# Design review: a nanobody against a Bacteroidota DUF2807 domain-containing protein

Target sequence: MRKQLYLFATLLVILSGCSKENELKKSVMIYDPEFIDLPVYSEWGYNTFGAYYDREVFISDDITVPAKVVVSDGAMSFVLNGHKGAYYYYDESNRMNLTLRLPGFTPDSYSDMIILNDTVFDLTNPDCQVVVESAGNPINTFSIISGAFQFKRAQNLLVDKQQVEVILSGYFELKALINGQPVTISDGRFDVGIGPDNFYIY

Starting nanobody (VHH): QVQLVESGGGLVQPGGSLRLSCAASGFTFSNVIMNWYRQVPGQGLEWVTSILRKGSALYADSVKGRFTVSRDNPKSTVSLQMNSLKPEDTGVYYCMAIDTSLGGPRHWGQGTQVTVSS

This is the structural model for those sequences.
Amino acid sequence: MRKQLYLFATLLVILSGCSKENELKKSVMIYDPEFIDLPVYSEWGYNTFGAYYDREVFISDDITVPAKVVVSDGAMSFVLNGHKGAYYYYDESNRMNLTLRLPGFTPDSYSDMIILNDTVFDLTNPDCQVVVESAGNPINTFSIISGAFQFKRAQNLLVDKQQVEVILSGYFELKALINGQPVTISDGRFDVGIGPDNFYIY
Amino acid sequence: QVQLVESGGGLVQPGGSLRLSCAASGFTFSNVIMNWYRQVPGQGLEWVTSILRKGSALYADSVKGRFTVSRDNPKSTVSLQMNSLKPEDTGVYYCMAIDTSLGGPRHWGQGTQVTVSS
């Protein structure tokens, strides 16, 4: 009993620096009582997002951090990785990504994401691009009719007085044409952490 | 002690231009993100623009194409060039610094008044 207690305590000490980052990447899915198929809006870094895609749910899974930032070709891309459908039986055919791309904006590290605090992007402006991928393929005939992408809050997450992530929380909505057919993405909300493991510069 | 001092505000007619400046002291300026906010009469603070350490910037939709933010790290200054001013741009303009080092605080200036009126 005491040997296992010492081993357990030793593992806790060894894991404290690295395992805290892994625990912060866990998804915490709490459903919204007003939108029972969507996660609650939060600012705590739950690593969730959700929206209605017409009559279906576009939502993060509960396994991984459902977001990343990619800086390439003189632009930043904020990517929400999820799936479409009310059933949580995950497969490749219902994978869906939504990307907000900002040409001319080139952050140097994940810590720069703090700049997004209290920002709103009108998705009809040419300074913004929206990319939707379905089953791994970009939808090239996607055109925005109206919409906004809001970073309501960006905040530093500190663990043992060291920054580990910037938590990005906000809302999104849009109306678009995909192959000439109207699509509405509505009631979008996200609460995701961006850290060294999901921030990429090429 | 960290200080941020704004200058360059004033009264201008619609369509006119102003250039605001924010002088910083008491910290390593090359380590901070600089921001401009404005307080519109009867409303809360509104974000205007932010500029990263190396000069990449974001703008509020209401000012894009009219306002340009720039920084001079050796001189510890950030500037806001405001063109094609509208009455809606009236307010007190504040600069704000965010130190991106771990646990770094936010620092605010005392503001400069911009009035756009015919």

The site on this DUF2807 protein centres on a helical stretch carrying Ser111, Asp112, Ile114 and Ile115. Around it lie a loop from Gly104 to Ser109 and strand residues including Thr119, Phe121, Asn156, Leu158 and Gln163. Numbering is sequential along each chain and follows no antibody scheme. Every structure and outcome here is computed, and none is measured.

At the start, binder Ile33 in CDR1 and Ser50, Leu52 and Leu58 in CDR2 gather around target Ile115. Binder Arg53 forms a salt bridge with target Asp112, and Ile98 in CDR3 rests on target Ile114. From the framework, Trp47 meets target Thr119, while Asp61 and Lys64 reach target Asp122, Asn125 and Asp127. Each step modifies the reference, meaning the best design so far, and is compared with it.

## 1. S101K

Binder Ser101, in CDR3, has no stable contact with the target. Lysine leaves predicted binding about the same, and the reference stands. The longer side chain only grazes target Gln163, probably too lightly to matter.

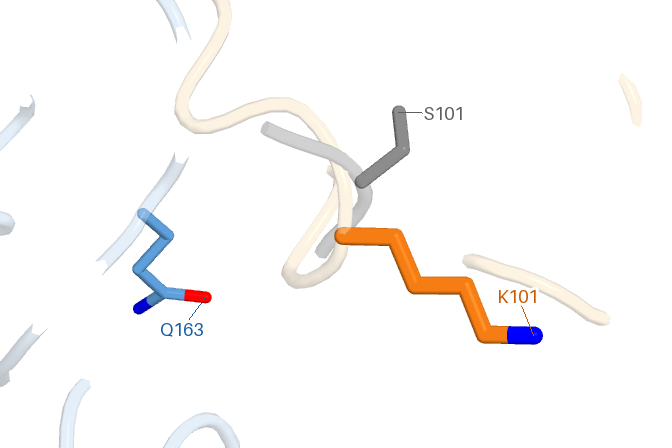
S101K near target Gln163, with the old side chain in gray, the new one in orange and the target in blue. In every panel, a dashed line is a polar contact in that particular model; only those that persist from model to model count as bonds in the text.

## 2. S56T

Binder Ser56, in CDR2, hydrogen-bonds to the backbone of target Thr106. Threonine is predicted to weaken binding sharply and is dropped. The variant has no reliable placement on the target. Since threonine keeps the hydroxyl, its extra methyl may crowd the loop or turn that hydroxyl away.

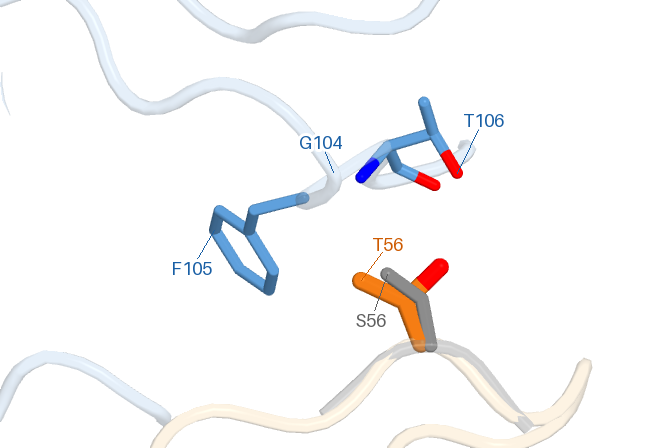
S56T laid onto the reference pose, beside target Gly104, Phe105 and Thr106.

## 3. L52I + S56A + R106N

Binder Leu52 lies against target Phe105, Pro107, Asp112 and Ile115, and Ser56 bonds to the target loop. Binder Arg106, in CDR3, skims target Ile114, Asn117 and Ala154. Together the mutations are predicted to weaken binding greatly, so none is kept. No dependable complex emerges. Losing the Ser56 hydroxyl is a plausible cause, but the three effects cannot be separated.

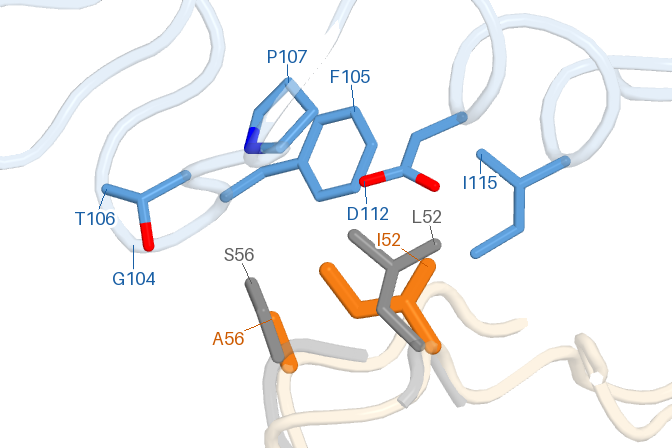
L52I and S56A with target Phe105, Thr106, Pro107, Asp112 and Ile115.

## 4. G103N

Binder Gly103, in CDR3, just reaches target Leu158. With asparagine, predicted binding is essentially unchanged, and the reference stays. Asn103 hydrogen-bonds to target Asn156 and sits against both it and Leu158. The cost of desolvating an amide may offset these contacts.

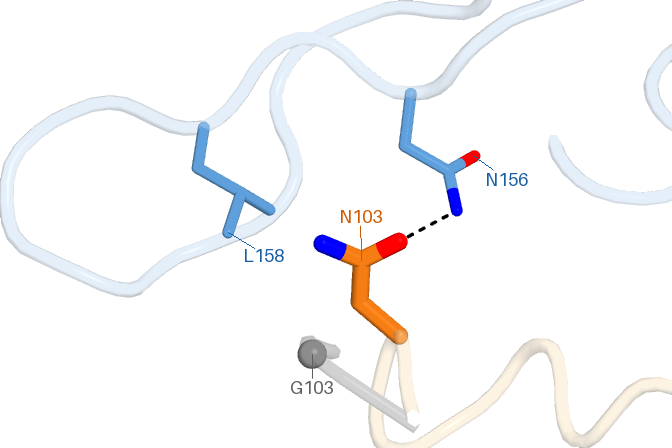
G103N beside target Asn156 and Leu158.

## 5. G103S

The same glycine, in glancing contact with target Leu158, becomes serine. The predicted effect is neutral, and the mutation is not adopted. Ser103 rests on Leu158, suggesting that the position has room for a small polar side chain but gains little from it alone.

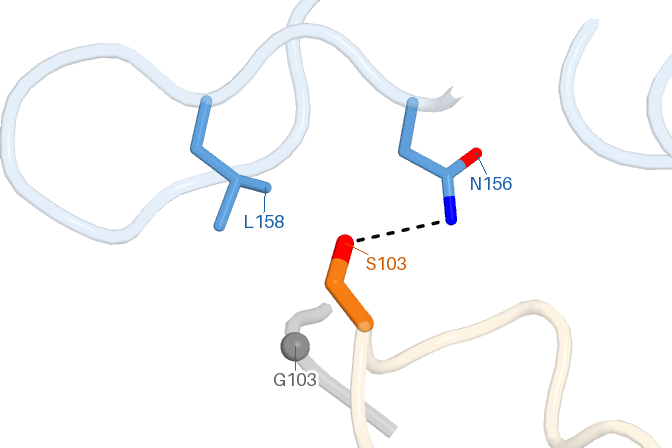
G103S beside target Asn156 and Leu158.

## 6. S56Q + T100Y + R106H

Binder Ser56 holds the target Thr106 backbone. In CDR3, Thr100 brushes target Ser111 and Gln163, and Arg106 brushes Ile114, Asn117 and Ala154. A large predicted weakening of binding rules the set out. The binder cannot be placed with confidence. Glutamine may be too long to reproduce the serine's bond, though the CDR3 mutations could also contribute.

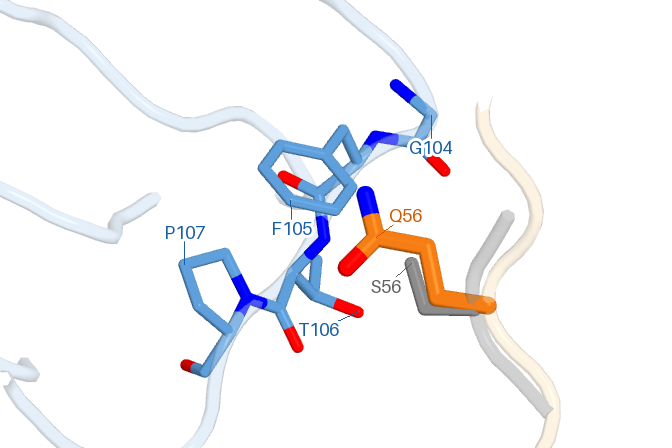
S56Q laid onto the reference pose, with target Gly104 through Pro107.

## 7. I51L

Binder Ile51, in CDR2, makes only marginal contact with target Ile115. Its isomer leucine is predicted to weaken binding severely and is discarded. No trustworthy pose results, which so faint a contact does not explain. Ile51 may instead support the shape of CDR2 from within the nanobody.

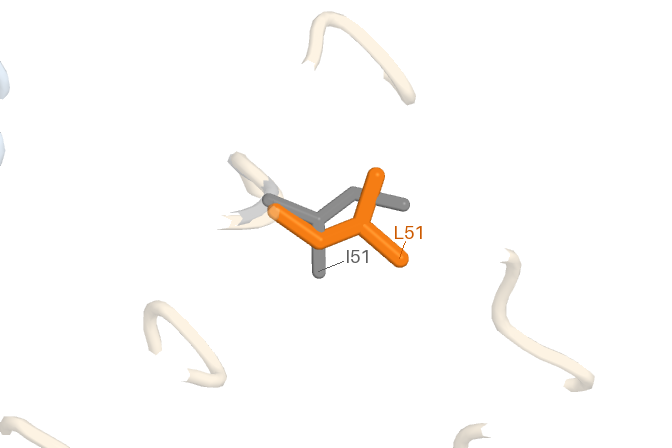
I51L laid onto the reference pose, with no target residue close enough to draw.

## 8. K54S + S56T + R106P

In CDR2, Lys54 grazes target Asp108 and Ser56 bonds to target Thr106. Binder Arg106 lightly touches target Ile114, Asn117 and Ala154. The combination is predicted to weaken binding greatly, leaving the reference in place. Its bound arrangement is uncertain. S56T alone causes a similar loss, so little can be learned about the other two mutations.

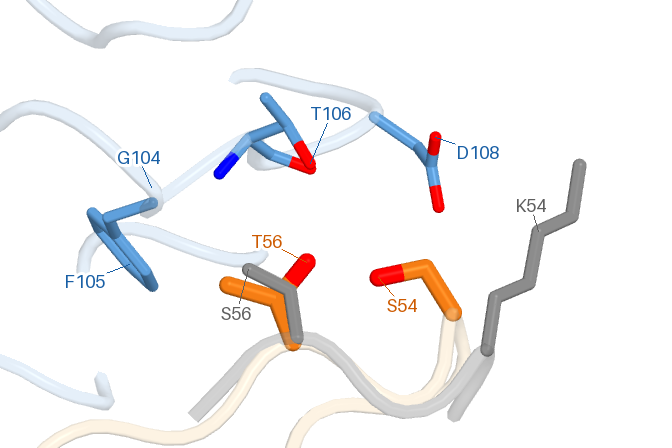
S56T and K54S laid onto the reference pose, near target Phe105, Thr106 and Asp108.

## 9. L52V

Binder Leu52 covers target Phe105, Pro107, Asp112 and Ile115. Shortening it to valine makes no clear difference to predicted binding, so leucine stays. Val52 keeps all those partners except Pro107. Binder Arg53 and the Lys54 backbone gain hydrogen bonds to target Ser109 and Asp108 respectively, while binder Leu58 leaves target Phe121 and Asp61 loses its bond to target Asp122. The binder seems to settle toward the loop, trading some contacts for others.

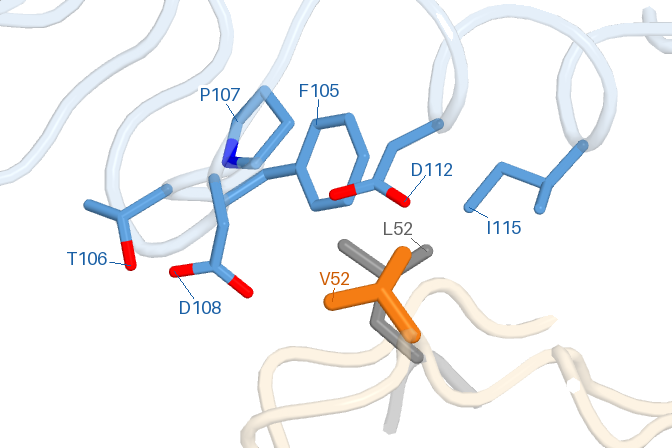
L52V among target Phe105, Pro107, Asp112 and Ile115.

## 10. R106E

Binder Arg106 sits at the fringe of target Ile114, Asn117 and Ala154. Reversing its charge is predicted to strengthen binding, and R106E enters the reference. Glu106 makes no persistent target contact, and binder Asp61 stops packing against target Asp122. The contacts do not account for the gain, which might reflect longer-range electrostatics or the shape of CDR3.

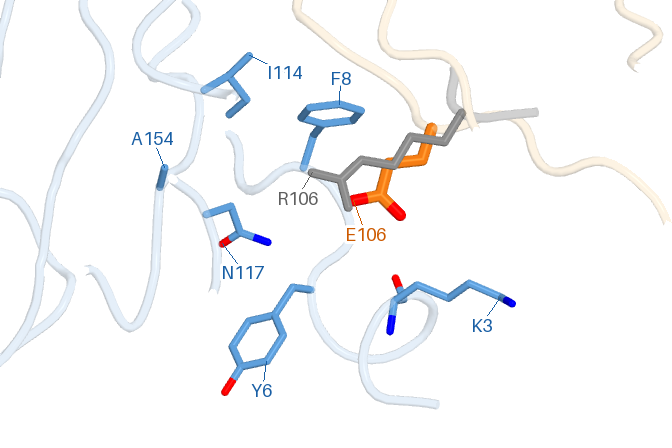
R106E with target Lys3, Tyr6, Phe8, Ile114, Asn117 and Ala154.

## 11. G104L

Binder Gly104, in CDR3, skims target Asn156. Predicted binding holds level with leucine, which is not carried forward. Leu104 finds no steady partner, and binder Ile98 loses its packing against target Ile114. The added hydrophobic bulk apparently has nothing to cover.

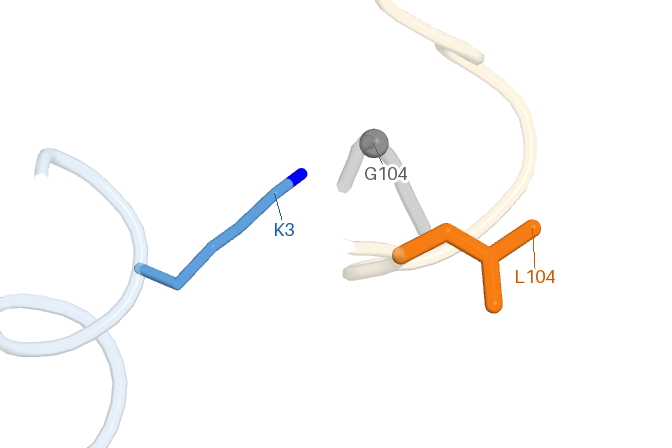
G104L near target Lys3, with the old binder laid onto the new pose.

## 12. L52K

Binder Leu52 occupies the patch formed by target Phe105, Pro107, Asp112 and Ile115. Lysine is predicted to weaken binding drastically and is rejected. No credible pose remains. Despite the nearby aspartate, the patch is mostly nonpolar, so the cost of burying a charge could explain why it accepts valine but not lysine.

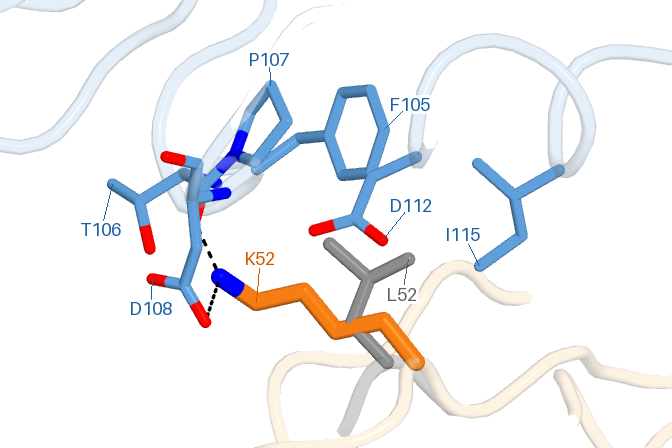
L52K among target Phe105, Pro107, Asp112 and Ile115.

## 13. V32Y + S101K + G103N

Binder Val32, in CDR1, and Ser101 lack stable target contacts, while the Gly103 backbone now hydrogen-bonds to target Asn156. This trio is predicted to strengthen binding and joins R106E in the reference.

Tyr32 has no steady partner either, and Lys101 brushes target Ser111, Asn156, Leu158 and Gln163. Asn103 lies against target Asn156 and bonds to its backbone and side chain. Binder Thr100 gains packing against target Ile114, and its backbone bonds to Asn156 and Gln163. CDR3 appears better seated, but no single mutation earns the credit: S101K and G103N are each neutral on the starting design, and V32Y is untested alone.

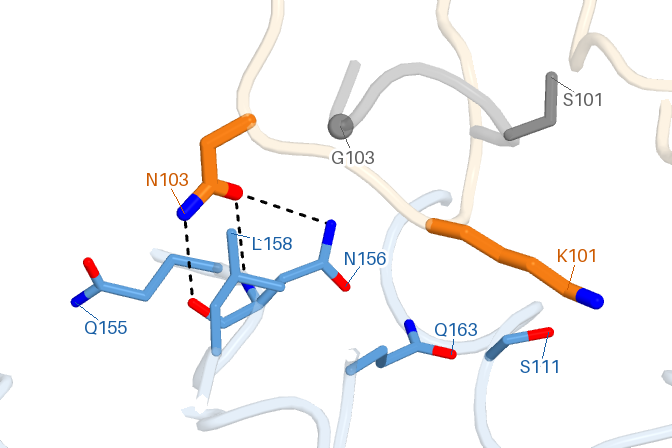
G103N and S101K near target Ser111, Asn156, Leu158 and Gln163, with the old binder laid onto the new pose.

## 14. S56M + L58F + K101L

Binder Ser56 bonds to and rests on target Thr106, and Leu58 contacts target Phe105, Ile115 and Phe121. Binder Lys101 has only its light contacts around target Gln163. These larger or more hydrophobic replacements are predicted to weaken binding sharply and are set aside. The complex is poorly defined. Methionine lacks the serine hydroxyl and phenylalanine may overfill the leucine's space, but neither effect is isolated.

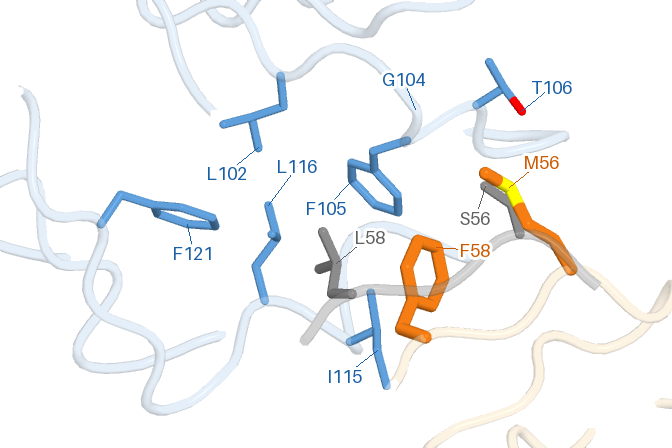
L58F and S56M with target Phe105, Thr106, Ile115 and Phe121.

## 15. I33V + S50N + T100S

Binder Ile33 and Ser50 both lean on target Ile115. Binder Thr100 packs against target Ser111 and Ile114, and its backbone bonds to Asn156 and Gln163. Binding is predicted to weaken, so the reference is retained.

Val33 and Asn50 still meet Ile115, and Asn50 adds a bond to its backbone. Binder Tyr37 gains a hydrogen bond to target Asp118, and Lys54 a salt bridge to target Asp108. However, Ser100 keeps only the Gln163 bond, and binder Leu58 leaves Ile115. The new polar contacts may not repay the packing lost along the helix.

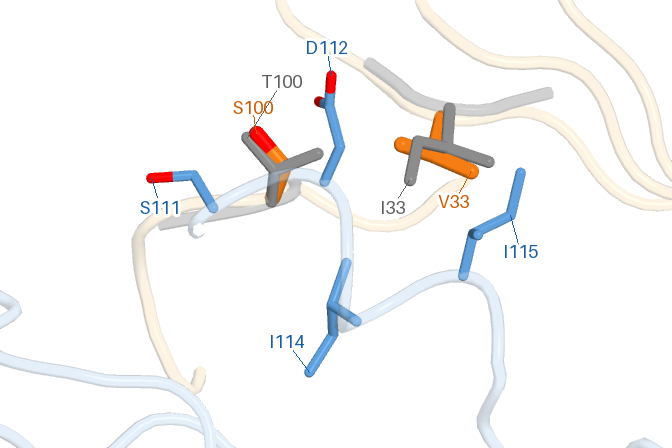
T100S and I33V against target Ser111, Asp112, Ile114 and Ile115.

## 16. L52K + K101Y + L102N

Binder Leu52 sits on the patch around target Phe105, Lys101 grazes the area around target Gln163, and the Leu102 backbone bonds to target Asn156. The set is predicted to weaken binding greatly and is not kept. It yields no reliable pose. L52K, damaging by itself in step 12, is probably sufficient to explain this.

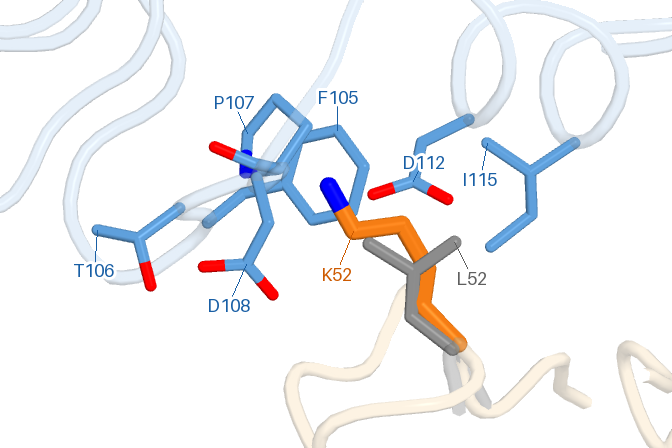
L52K laid onto the reference pose, among target Phe105, Pro107, Asp112 and Ile115.

## 17. I33V

Binder Ile33, resting on target Ile115, is now shortened on its own. Valine is predicted to strengthen binding and becomes part of the reference. It keeps the Ile115 contact. Binder Arg53 gains a salt bridge to target Asp108, while Ser56 and Thr100 gain hydrogen bonds to target Thr106 and Asp112 respectively. Binder Ser50 and Leu58 come off Ile115, and Leu52 off Asp112.

The smaller side chain may let the binder shift into better polar pairing. The result also suggests that the loss in step 15 involves S50N, T100S or both.

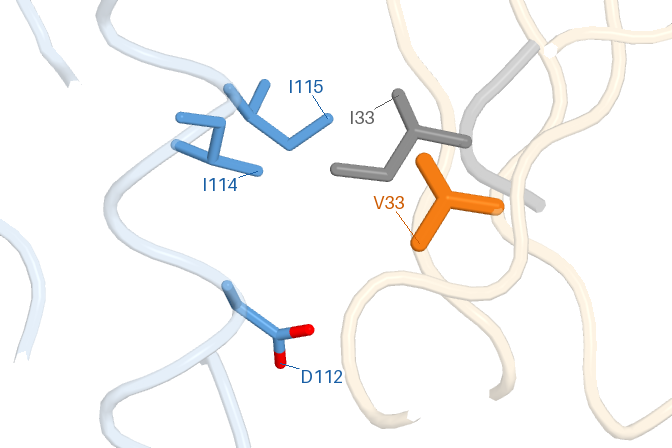
I33V beside target Asp112, Ile114 and Ile115.

## 18. L58V

Binder Leu58 spans target Phe105 and Phe121. Valine here is predicted to weaken binding severely, and leucine stays. Val58 still touches both rings, but binder Val33 loses target Ile115, and binder Asp61 comes close to the like charge of target Asp122. Reaching the rings with a shorter side chain may tilt the binder unfavorably.

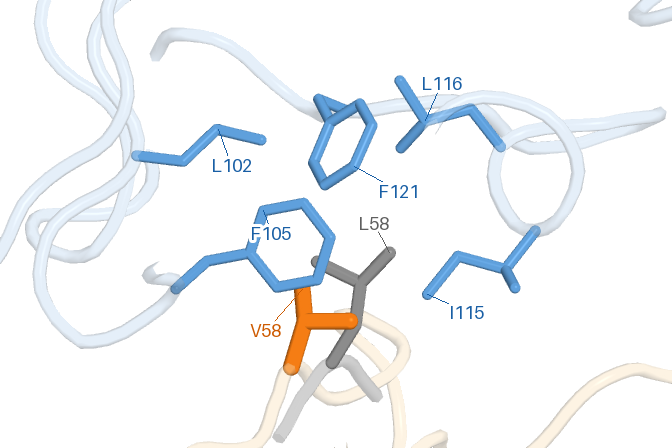
L58V with target Phe105, Ile115 and Phe121.

## The resulting design and what the target wants

The best design comes from step 17 and carries V32Y + I33V + S101K + G103N + R106E. It is predicted to bind far more strongly than the start, with a confidently modelled interface.

Final sequence: QVQLVESGGGLVQPGGSLRLSCAASGFTFSNYVMNWYRQVPGQGLEWVTSILRKGSALYADSVKGRFTVSRDNPKSTVSLQMNSLKPEDTGVYYCMAIDTKLNGPEHWGQGTQVTVSS

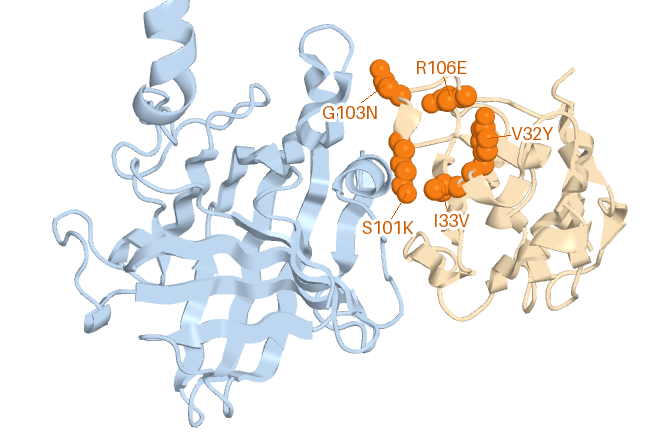
The whole final complex, with the target in pale blue, the binder in pale orange and side chains that differ from the start as orange spheres.

The predictions favor a closely fitted aliphatic centre: binder Val33 on target Ile115, Leu52 on Phe105 and Pro107, and Leu58 on Phe105 and Phe121, with framework Trp47 alongside on Thr119. Valine is preferred to isoleucine at position 33, tolerated at 52 and strongly disfavored at 58.

Around that centre they favor specific polar partners. Binder Ser56 offers a small hydroxyl to target Thr106, and Arg53 pairs with target Asp108 and Asp112, although it is never varied. In CDR3, Thr100 bonds to target Ser111 and Asp112 while packing against Ile114 and Ile115. Binder Lys101 rests on target Ser109, and Asn103 engages target Asn156 and Leu158. Glutamate is preferred to arginine at binder position 106, despite making no steady contact.

The predictions argue against lysine at binder position 52, leucine at 51 and replacing Ser56, since every variant without that serine fares far worse, though only threonine is tested alone. They also caution against judging a mutation by its new contacts, because added hydrogen bonds here accompany neutral and unfavorable outcomes as well as favorable ones.